# Antibody Fv design against an RloB domain-containing protein

The starting design is an antibody Fv modelled on an RloB domain-containing protein from Bacteroidota.

Target: MMKKNEKLLNINVEPKLPQKKILSEQYKMVTELAKESEKVFWIIDFDNINKETRETKKGNKTPLQELKEFYDKTPDNTIIIINNPCLEFWFLLHYEPTLKYFATYADIKKELKKHLSDYEKTEKYFKNSRQDIYQHLKPNLATAINNAILTGSFDFKNTHKGLSEMHIVFNKLGLN

Starting design: VH: EVQLVESGGGLVKPGGSLKLSCAASGFTSSLKKLSWVRQTPEKRLEWVAMIYSNGKTKYYPDSVKGRFTISRDNAKNTLYLQMSSLRSEDTAMYYCARNTQRDFFDYWGQGTLVTVSS VL: DIQMTQSPASQSASLGESVTITCLASQTILNLLAWYQQKPGKSPQLLIYATSNLFDGVPSRFSGSGSGTKFSFKISSLQAEDFVSYYCQQGYTNHITFGGGTKLEIK

Folding the sequences together gives this model.
Amino acid sequence: MMKKNEKLLNINVEPKLPQKKILSEQYKMVTELAKESEKVFWIIDFDNINKETRETKKGNKTPLQELKEFYDKTPDNTIIIINNPCLEFWFLLHYEPTLKYFATYADIKKELKKHLSDYEKTEKYFKNSRQDIYQHLKPNLATAINNAILTGSFDFKNTHKGLSEMHIVFNKLGLN
Amino acid sequence: EVQLVESGGGLVKPGGSLKLSCAASGFTSSLKKLSWVRQTPEKRLEWVAMIYSNGKTKYYPDSVKGRFTISRDNAKNTLYLQMSSLRSEDTAMYYCARNTQRDFFDYWGQGTLVTVSS
Amino acid sequence: DIQMTQSPASQSASLGESVTITCLASQTILNLLAWYQQKPGKSPQLLIYATSNLFDGVPSRFSGSGSGTKFSFKISSLQAEDFVSYYCQQGYTNHITFGGGTKLEIK
């Protein structure tokens, strides 16, 4: 049994601000990373998957069906983590509990800016803010974990529910 | 159709050894993490081993650690459990099961009975 | 290891009634709890994962709730096929553990 703590000392975390590639291209990237890493978290914003699933012609494979197939196909050291609508819901949970469904990024951004008034979804914001977003969020991590647990887990049969599975990341890393 | 089929159970004396097999069929992708779960005559469920698809990362509870060895042959889609130093409390129905990424069990075999008795 | 205390060990009920089964964890397991049904002579089958999510093909009369250390499983409007055994299971640690089980019997 390989000890988890020994591997956490060597974790290289590189967040990707834009998650613009289609699911199949993301899967390829994740699979390659899994060959070089002890653990990979595939963090997925659900809003585009949900929208494109509604827009898919009858008889064609939906992005939601593709996502379900990837749960079967991903390597064992890879864990799929869903945020509905997107990662900003996880940020919001640092400041308030909510189960509210936000259909779009724009909807959630409005609520998030009540707490992070200069927030922007750009690489410049995350690198050059007067105080990086990590310093804003860190004091409230335990609160966010508890709030996320209460939102539940992703359910393919109930996709109109605001949720964040980010608490699993901290559980699997031993940081909660 | 996805199936997990266990074999190799039987009657064994205390201190003896036995090797169980689980053949998988009908899967369109890799089998992922696999486990052995046993059910005692008292109907208690006990997880007894887990192995990752790499065939190397393995976990056991203290009750069987050092006595049981899980292994797999990915080319044959077969899972194994080598049991040694068997005790009467190892008497159980042994199931092969597949773990989800959250370590719930979404597929189960039908089981193979192991009886450890004098 | 995380001890899962399931109660009751057995329960009698009539068709159409509702029953609730409880599972207590010795420490928090977040929402990483599953419920299984086992029919006589068959292997366990997943009913509910992640506390409240119904597995594919599971009727809506089954439900789960709870968080942290206390979890509940409810069957509404009992059908004849529901009078079998049920188990909870935590997936929080690599040392996976099950509750002791509940046998549901028809009055």
């Amino acid at each position: 049994m390989m000890k988890k703590n020994e591997k956490l000392l060597n974790i290289n975390v590189e967040p990707k601000l834009p998650q613009k590639k289609i699911l199949s291209e993301q899967y390829k990237m994740v699979t390659e990373l899994a060959k070089e890493s002890e653990k990979v978290f595939w963090i997925i914003d659900f809003d585009n998957i949900n929208k494109e699933t509604r827009e898919t012609k009858k008889g064609n494979k939906t992005p939601l069906q593709e996502l379900k197939e990837f749960y079967d196909k991903t390597p064992d050291n890879t864990i799929i983590i869903i945020n509905n609508p997107c990662l900003e819901f996880w940020f919001l949970l640092h400041y308030e509990p909510t189960l509210k469904y936000f259909a779009t990024y724009a909807d959630i951004k409005k609520e998030l800016k009540k707490h992070l008034s200069d927030y922007e979804k750009t690489e410049k914001y995350f690198k050059n803010s007067r105080q990086d977003i990590y310093q804003h969020l860190k004091p409230n991590l335990a609160t966010a974990i508890n709030n996320a647990i209460l939102t539940g887990s992703f359910d393919f049969k109930n996709t109109h529910k605001g949720l964040s599975e980010m608490h699993i990341v901290f559980n699997k890393l031993g940081l909660n | 159709e996805v199936q997990l089929v266990e074999s190799g159970g039987g009657l064994v004396k205390p201190g003896g050894s036995l090797k169980l097999s689980c053949a998988a069929s009908g899967f369109t992708s890799s089998l992922k993490k696999l486990s052995w779960v046993r059910q005692t005559p008292e109907k208690r469920l006990e997880w007894v081993a887990m192995i990752y698809s790499n065939g190397k990362t393995k976990y056991y509870p203290d009750s069987v650690k050092g006595r049981f060895t899980i292994s797999r042959d990915n080319a044959k889609n077969t899972l194994y459990l080598q049991m040694s130093s068997l005790r009467s409390e190892d008497t159980a129905m042994y199931y092969c099961a597949r773990n989800t990424q959250r370590d719930f069990f979404d597929y189960w075999g039908q089981g193979t009975l192991v009886t450890v008795s004098s | 290891d995380i001890q899962m205390t399931q109660s009751p060990a057995s329960q009698s009920a009539s068709l159409g009634e509702s029953v609730t089964i409880t599972c207590l964890a010795s420490q928090t397991i977040l929402n990483l709890l599953a419920w299984y049904q086992q029919k006589p002579g068959k292997s366990p089958q997943l009913l509910i994962y992640a506390t409240s999510n119904l597995f594919d093909g599971v009727p809506s009369r089954f439900s789960g709730s709870g968080s942290g250390t206390k979890f509940s499983f409810k069957i509404s409007s009992l059908q004849a096929e529901d009078f079998v055994s049920y188990y909870c299971q935590q997936g929080y640690t690599n040392h996976i553990t099950f509750g002791g089980g509940t046998k549901l019997e028809i009055k």

Numbering runs sequentially along each chain. The heavy-chain loops sit against target residues 71–80, also reaching Glu165 and Ile168. The light-chain loops cover target residues 149–157, along with Lys68, His167 and Asn171. All structures and outcomes here come from computation, not experiment.

## 1. Light-chain Asn53Tyr

Asn53 hydrogen-bonds to the backbone of target Ser153 and Phe154 and rests against Asp155. In silico, the mutant's affinity falls far below the starting design's. No reliable pose emerges; the ring probably cannot reproduce the small amide's backbone bonds.

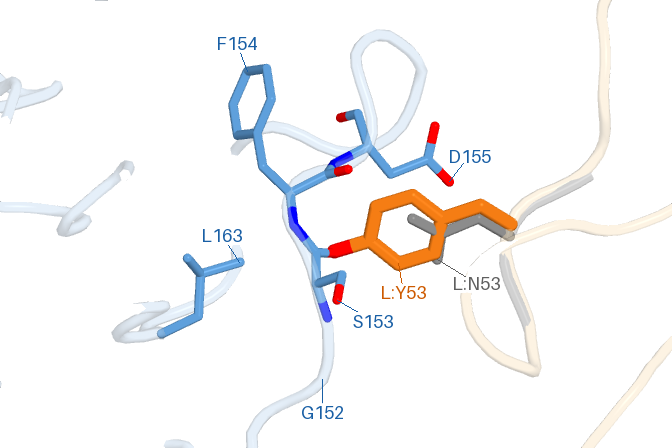
Light-chain Asn53Tyr overlaid on the earlier pose near target Ser153, Phe154 and Asp155, with the old side chain gray, the new one orange and target residues blue. Throughout, dashed lines are the polar contacts of just the one model drawn; some don't hold up in repeat predictions, and the text doesn't count them.

## 2. Heavy-chain Arg98Ile

Arg98 forms a salt bridge with target Asp72. The replacement makes for a much worse predicted binder. The model cannot place this mutant with confidence, plausibly because isoleucine has neither the charge nor the reach to pair with Asp72.

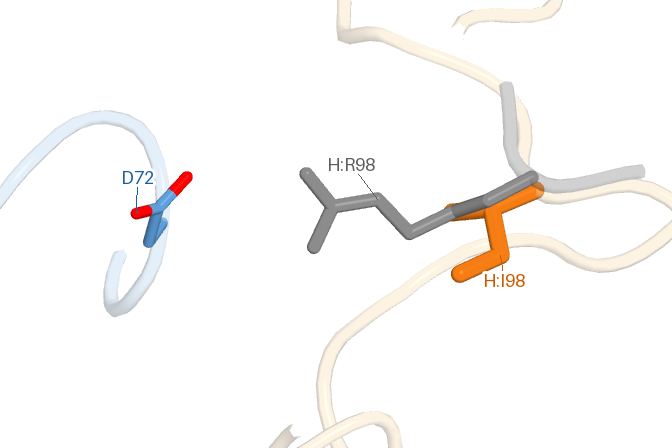
Heavy-chain Arg98Ile with target Asp72.

## 3. Light-chain Leu30Phe

Leu30 lies against target Ile149, His167 and Asn171. In the model, phenylalanine renders the binder less sticky, so the starting design remains the current lead. The ring reaches Ile145 but leaves Asn171, suggesting that a rigid aromatic fits this helical surface less well.

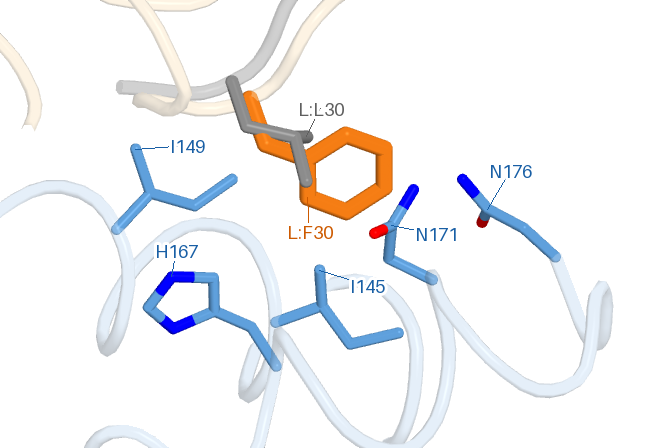
Light-chain Leu30Phe with target Ile145, Ile149, His167 and Asn171.

## 4. Heavy-chain Arg102Tyr

Arg102 bonds to the target's Ile80 backbone, pairs with Glu165 and touches Ile168. Computed affinity improves, and this mutant becomes the current lead.

Of those contacts, tyrosine keeps only Ile168. Heavy-chain Thr28 and Leu31 gain bonds to the backbone of target Asp72 and Asp76, respectively, while two hydrogen bonds elsewhere disappear. A ring may suit the hydrophobic Ile168 surface well enough to outweigh the lost salt bridge.

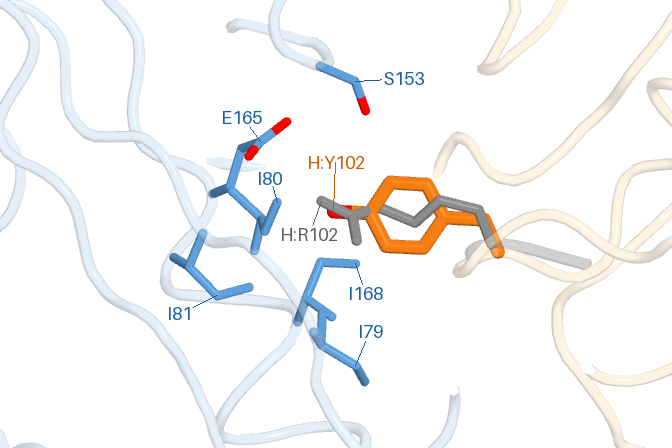
Heavy-chain Arg102Tyr with target Ile80, Glu165 and Ile168.

## 5. Heavy-chain Tyr52Lys

Tyr52 leans on target Asp76. Lysine makes for a better predicted binder and joins Arg102Tyr in the current lead.

It only grazes Asp76. Heavy-chain Leu31 now meets target Pro75, and heavy-chain Lys32 takes over from Thr28 in bonding to the Asp72 backbone. Positive charge near this acidic stretch may help, though no new salt bridge appears.

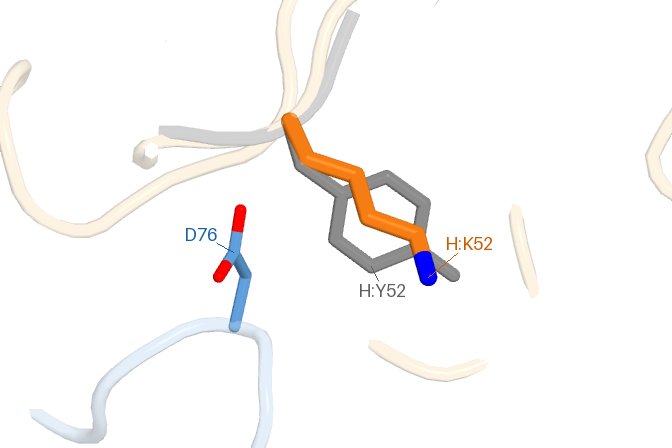
Heavy-chain Tyr52Lys with target Asp76.

## 6. Light-chain Leu30Met

In the current lead, Leu30 touches target Ile149 and Asn171. Methionine renders the modelled binder stickier and is carried forward with the two heavy-chain replacements.

It keeps both contacts and adds His167 and Asn176, probably because a flexible chain follows the surface better than leucine or phenylalanine. Hydrogen bonds form from light-chain Asn31 to target His167 and from the heavy-chain Gln101 backbone to target Lys172, while light-chain Tyr92 loses one to Asn171.

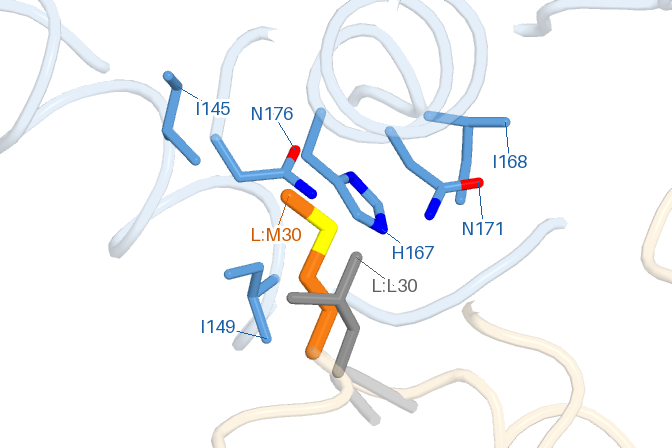
Light-chain Leu30Met with target Ile149, His167, Asn171 and Asn176.

## 7. Light-chain Leu32Glu

Leu32 sits against target Ile168 and Asn171. In silico, affinity declines relative to the current lead. Glutamate leaves Ile168 and scarcely reaches Asn171, and heavy-chain Gln101 loses some of its hold. A carboxylate is likely a poor cover for this hydrophobic spot.

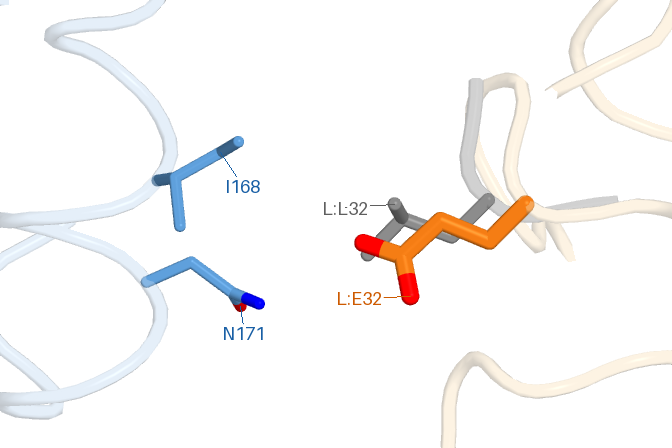
Light-chain Leu32Glu with target Ile168 and Asn171.

## 8. Heavy-chain Asn99Leu

Asn99 has no lasting contact with the target. Predicted binding is essentially unchanged, and the replacement is not kept. Leucine makes no stable contact either, which likely explains the indifference.

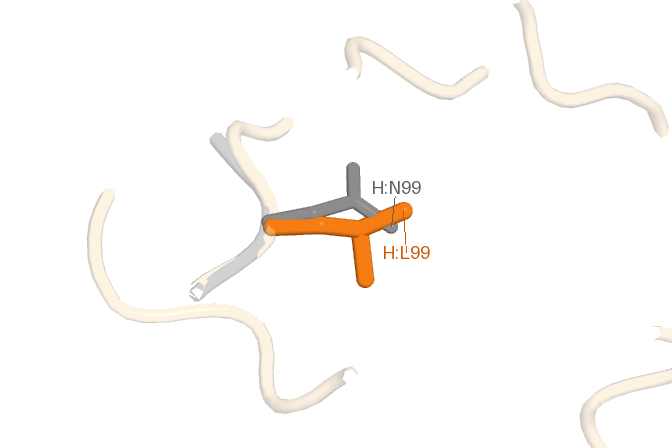
Heavy-chain Asn99Leu, with no target residue close enough to draw.

## 9. Light-chain Thr93Ser

Thr93 also makes no consistent contact with the target. Serine leaves the modelled binder about as sticky as before, and the current lead stands. It too stays clear of the target, so the missing methyl group probably matters little.

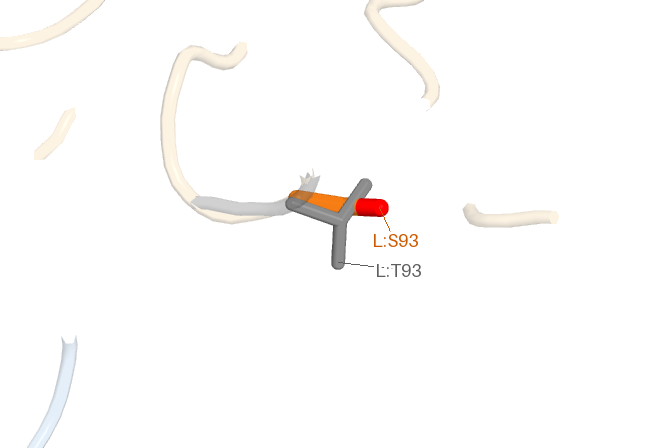
Light-chain Thr93Ser, with no target residue near enough to show.

## 10. Heavy-chain Gln101Arg

Gln101 nestles against target Tyr71, Ile79 and Ile80, bonding to the Ile80 backbone and, through its own backbone, to Lys172. The mutant's computed affinity drops below the current lead's.

Arginine still touches Tyr71 and bonds to Thr74 and the backbone of Tyr71 and Thr78, but abandons both isoleucines and Lys172. The new bonds apparently do not repay the lost fit against the target's strand.

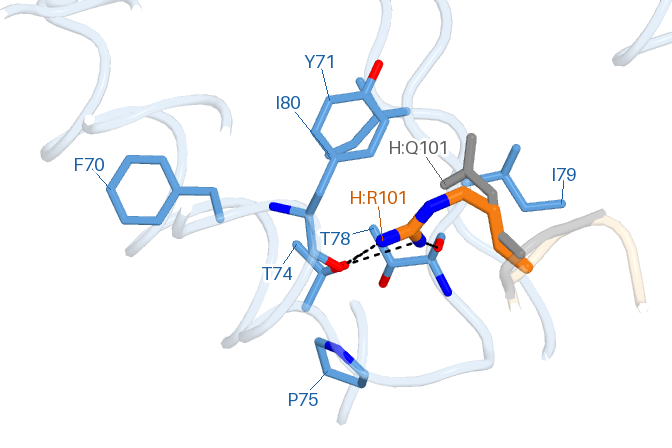
Heavy-chain Gln101Arg with target Tyr71, Thr74, Thr78, Ile79 and Ile80.

## 11. Light-chain Tyr92Asn

Tyr92 touches and hydrogen-bonds to target Asn171 and Asn176, the former through its own backbone. Asparagine makes for a roughly equal predicted binder and is not adopted. It merely brushes Asn171 and Lys172, and some neighbouring contacts vanish. The contacts do not explain why this costs so little.

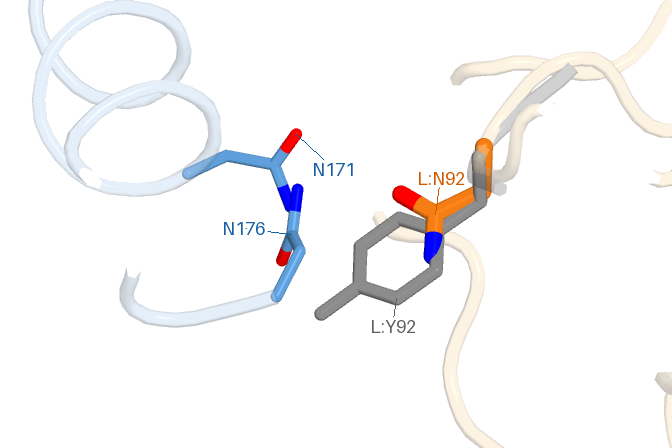
Light-chain Tyr92Asn with target Asn171 and Asn176.

## 12. Heavy-chain Ser53Asp

Ser53 hydrogen-bonds to target Asp76 through both backbone and side chain. Aspartate renders the binder far less sticky in the prediction. No dependable pose is found, probably because a carboxylate repels Asp76 where the hydroxyl donated a bond.

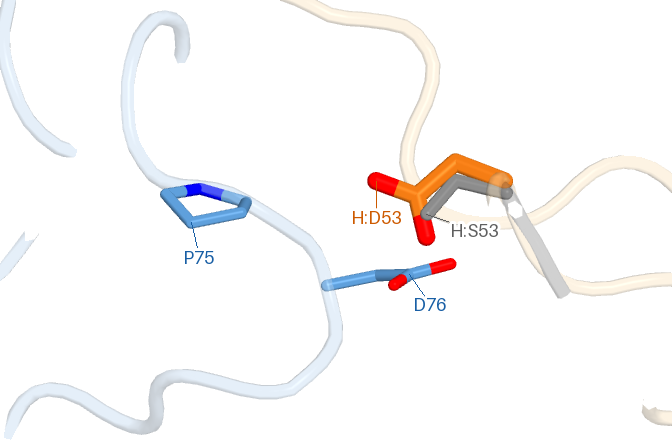
Heavy-chain Ser53Asp overlaid on the earlier pose near target Pro75 and Asp76.

## 13. Heavy-chain Ser53Pro

The same serine, with its bonds to target Asp76, becomes proline. In silico, affinity falls far below the current lead's. Proline touches Asp76 without bonding, and heavy-chain Lys33 loses its backbone bond to that residue too. Lacking both a hydroxyl and a backbone NH, proline presumably cannot hold the carboxylate.

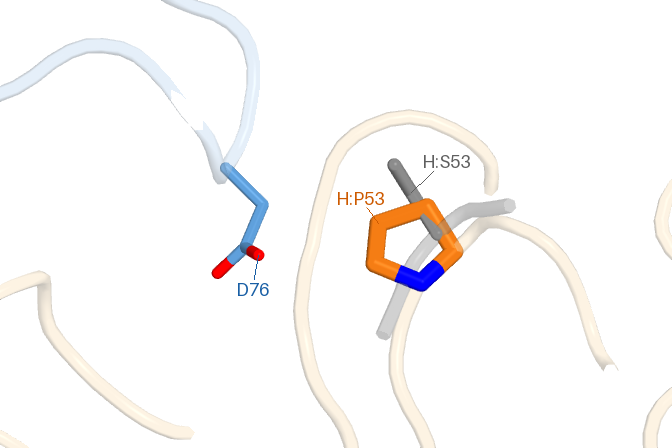
Heavy-chain Ser53Pro with target Asp76.

## 14. Heavy-chain Lys32His

Lys32 bonds to the backbone of target Tyr71 and Thr74 and lies against Asp72. Histidine yields about the same predicted binding, so lysine stays. The ring still touches Asp72 and bonds to that residue's backbone instead, which may compensate.

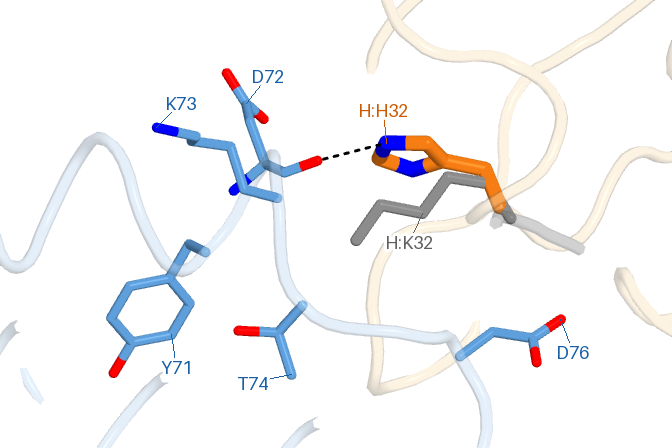
Heavy-chain Lys32His with target Tyr71, Asp72 and Thr74.

## 15. Light-chain Asn31Leu

Asn31 hydrogen-bonds to target Ser153 and His167. Leucine renders the modelled binder much less sticky than the current lead. It meets Ile149 and Gly152 but forms neither bond, and light-chain Leu32 slips off target Ile168. This site appears to need a polar partner.

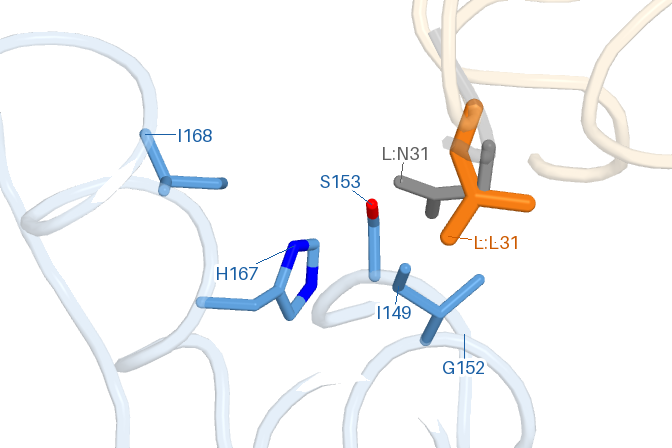
Light-chain Asn31Leu with target Ile149, Gly152, Ser153 and His167.

## The final design

The best design is mutant 6, carrying heavy-chain Tyr52Lys and Arg102Tyr and light-chain Leu30Met. It is predicted to bind far better than the start, with a confidently modelled interface. In that model, heavy-chain Tyr102 also bonds to the target's Ile80 backbone, and heavy-chain Lys52 lies near the like charge of target Lys39.

Final design: VH: EVQLVESGGGLVKPGGSLKLSCAASGFTSSLKKLSWVRQTPEKRLEWVAMIKSNGKTKYYPDSVKGRFTISRDNAKNTLYLQMSSLRSEDTAMYYCARNTQYDFFDYWGQGTLVTVSS VL: DIQMTQSPASQSASLGESVTITCLASQTIMNLLAWYQQKPGKSPQLLIYATSNLFDGVPSRFSGSGSGTKFSFKISSLQAEDFVSYYCQQGYTNHITFGGGTKLEIK

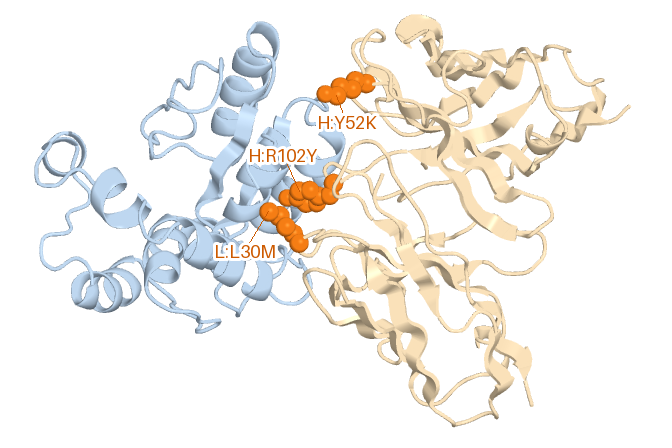
The final complex, with the target pale blue, the binder pale orange and side chains that differ from the start as orange spheres.

## What the target wants

The predictions favor keeping the polar anchors: heavy-chain Arg98 opposite target Asp72, heavy-chain Ser53 donating bonds to Asp76, and the small amides of light-chain Asn31 and Asn53 around target Ser153. Heavy-chain Gln101 suits the target's Ile79–Ile80 strand better than arginine does.

On the target surface around Ile149 and Ile168, they favor uncharged packing from a flexible methionine at light-chain 30, leucine at light-chain 32 and tyrosine at heavy-chain 102. Lysine is preferred to tyrosine at heavy-chain 52. Heavy-chain 32 and 99 and light-chain 92 and 93 each tolerate the one replacement tried, without gain.

The models argue against acid or proline at heavy-chain 53, acid at light-chain 32, a phenyl ring at light-chain 30, and trading a polar anchor for a hydrophobic or bulky side chain.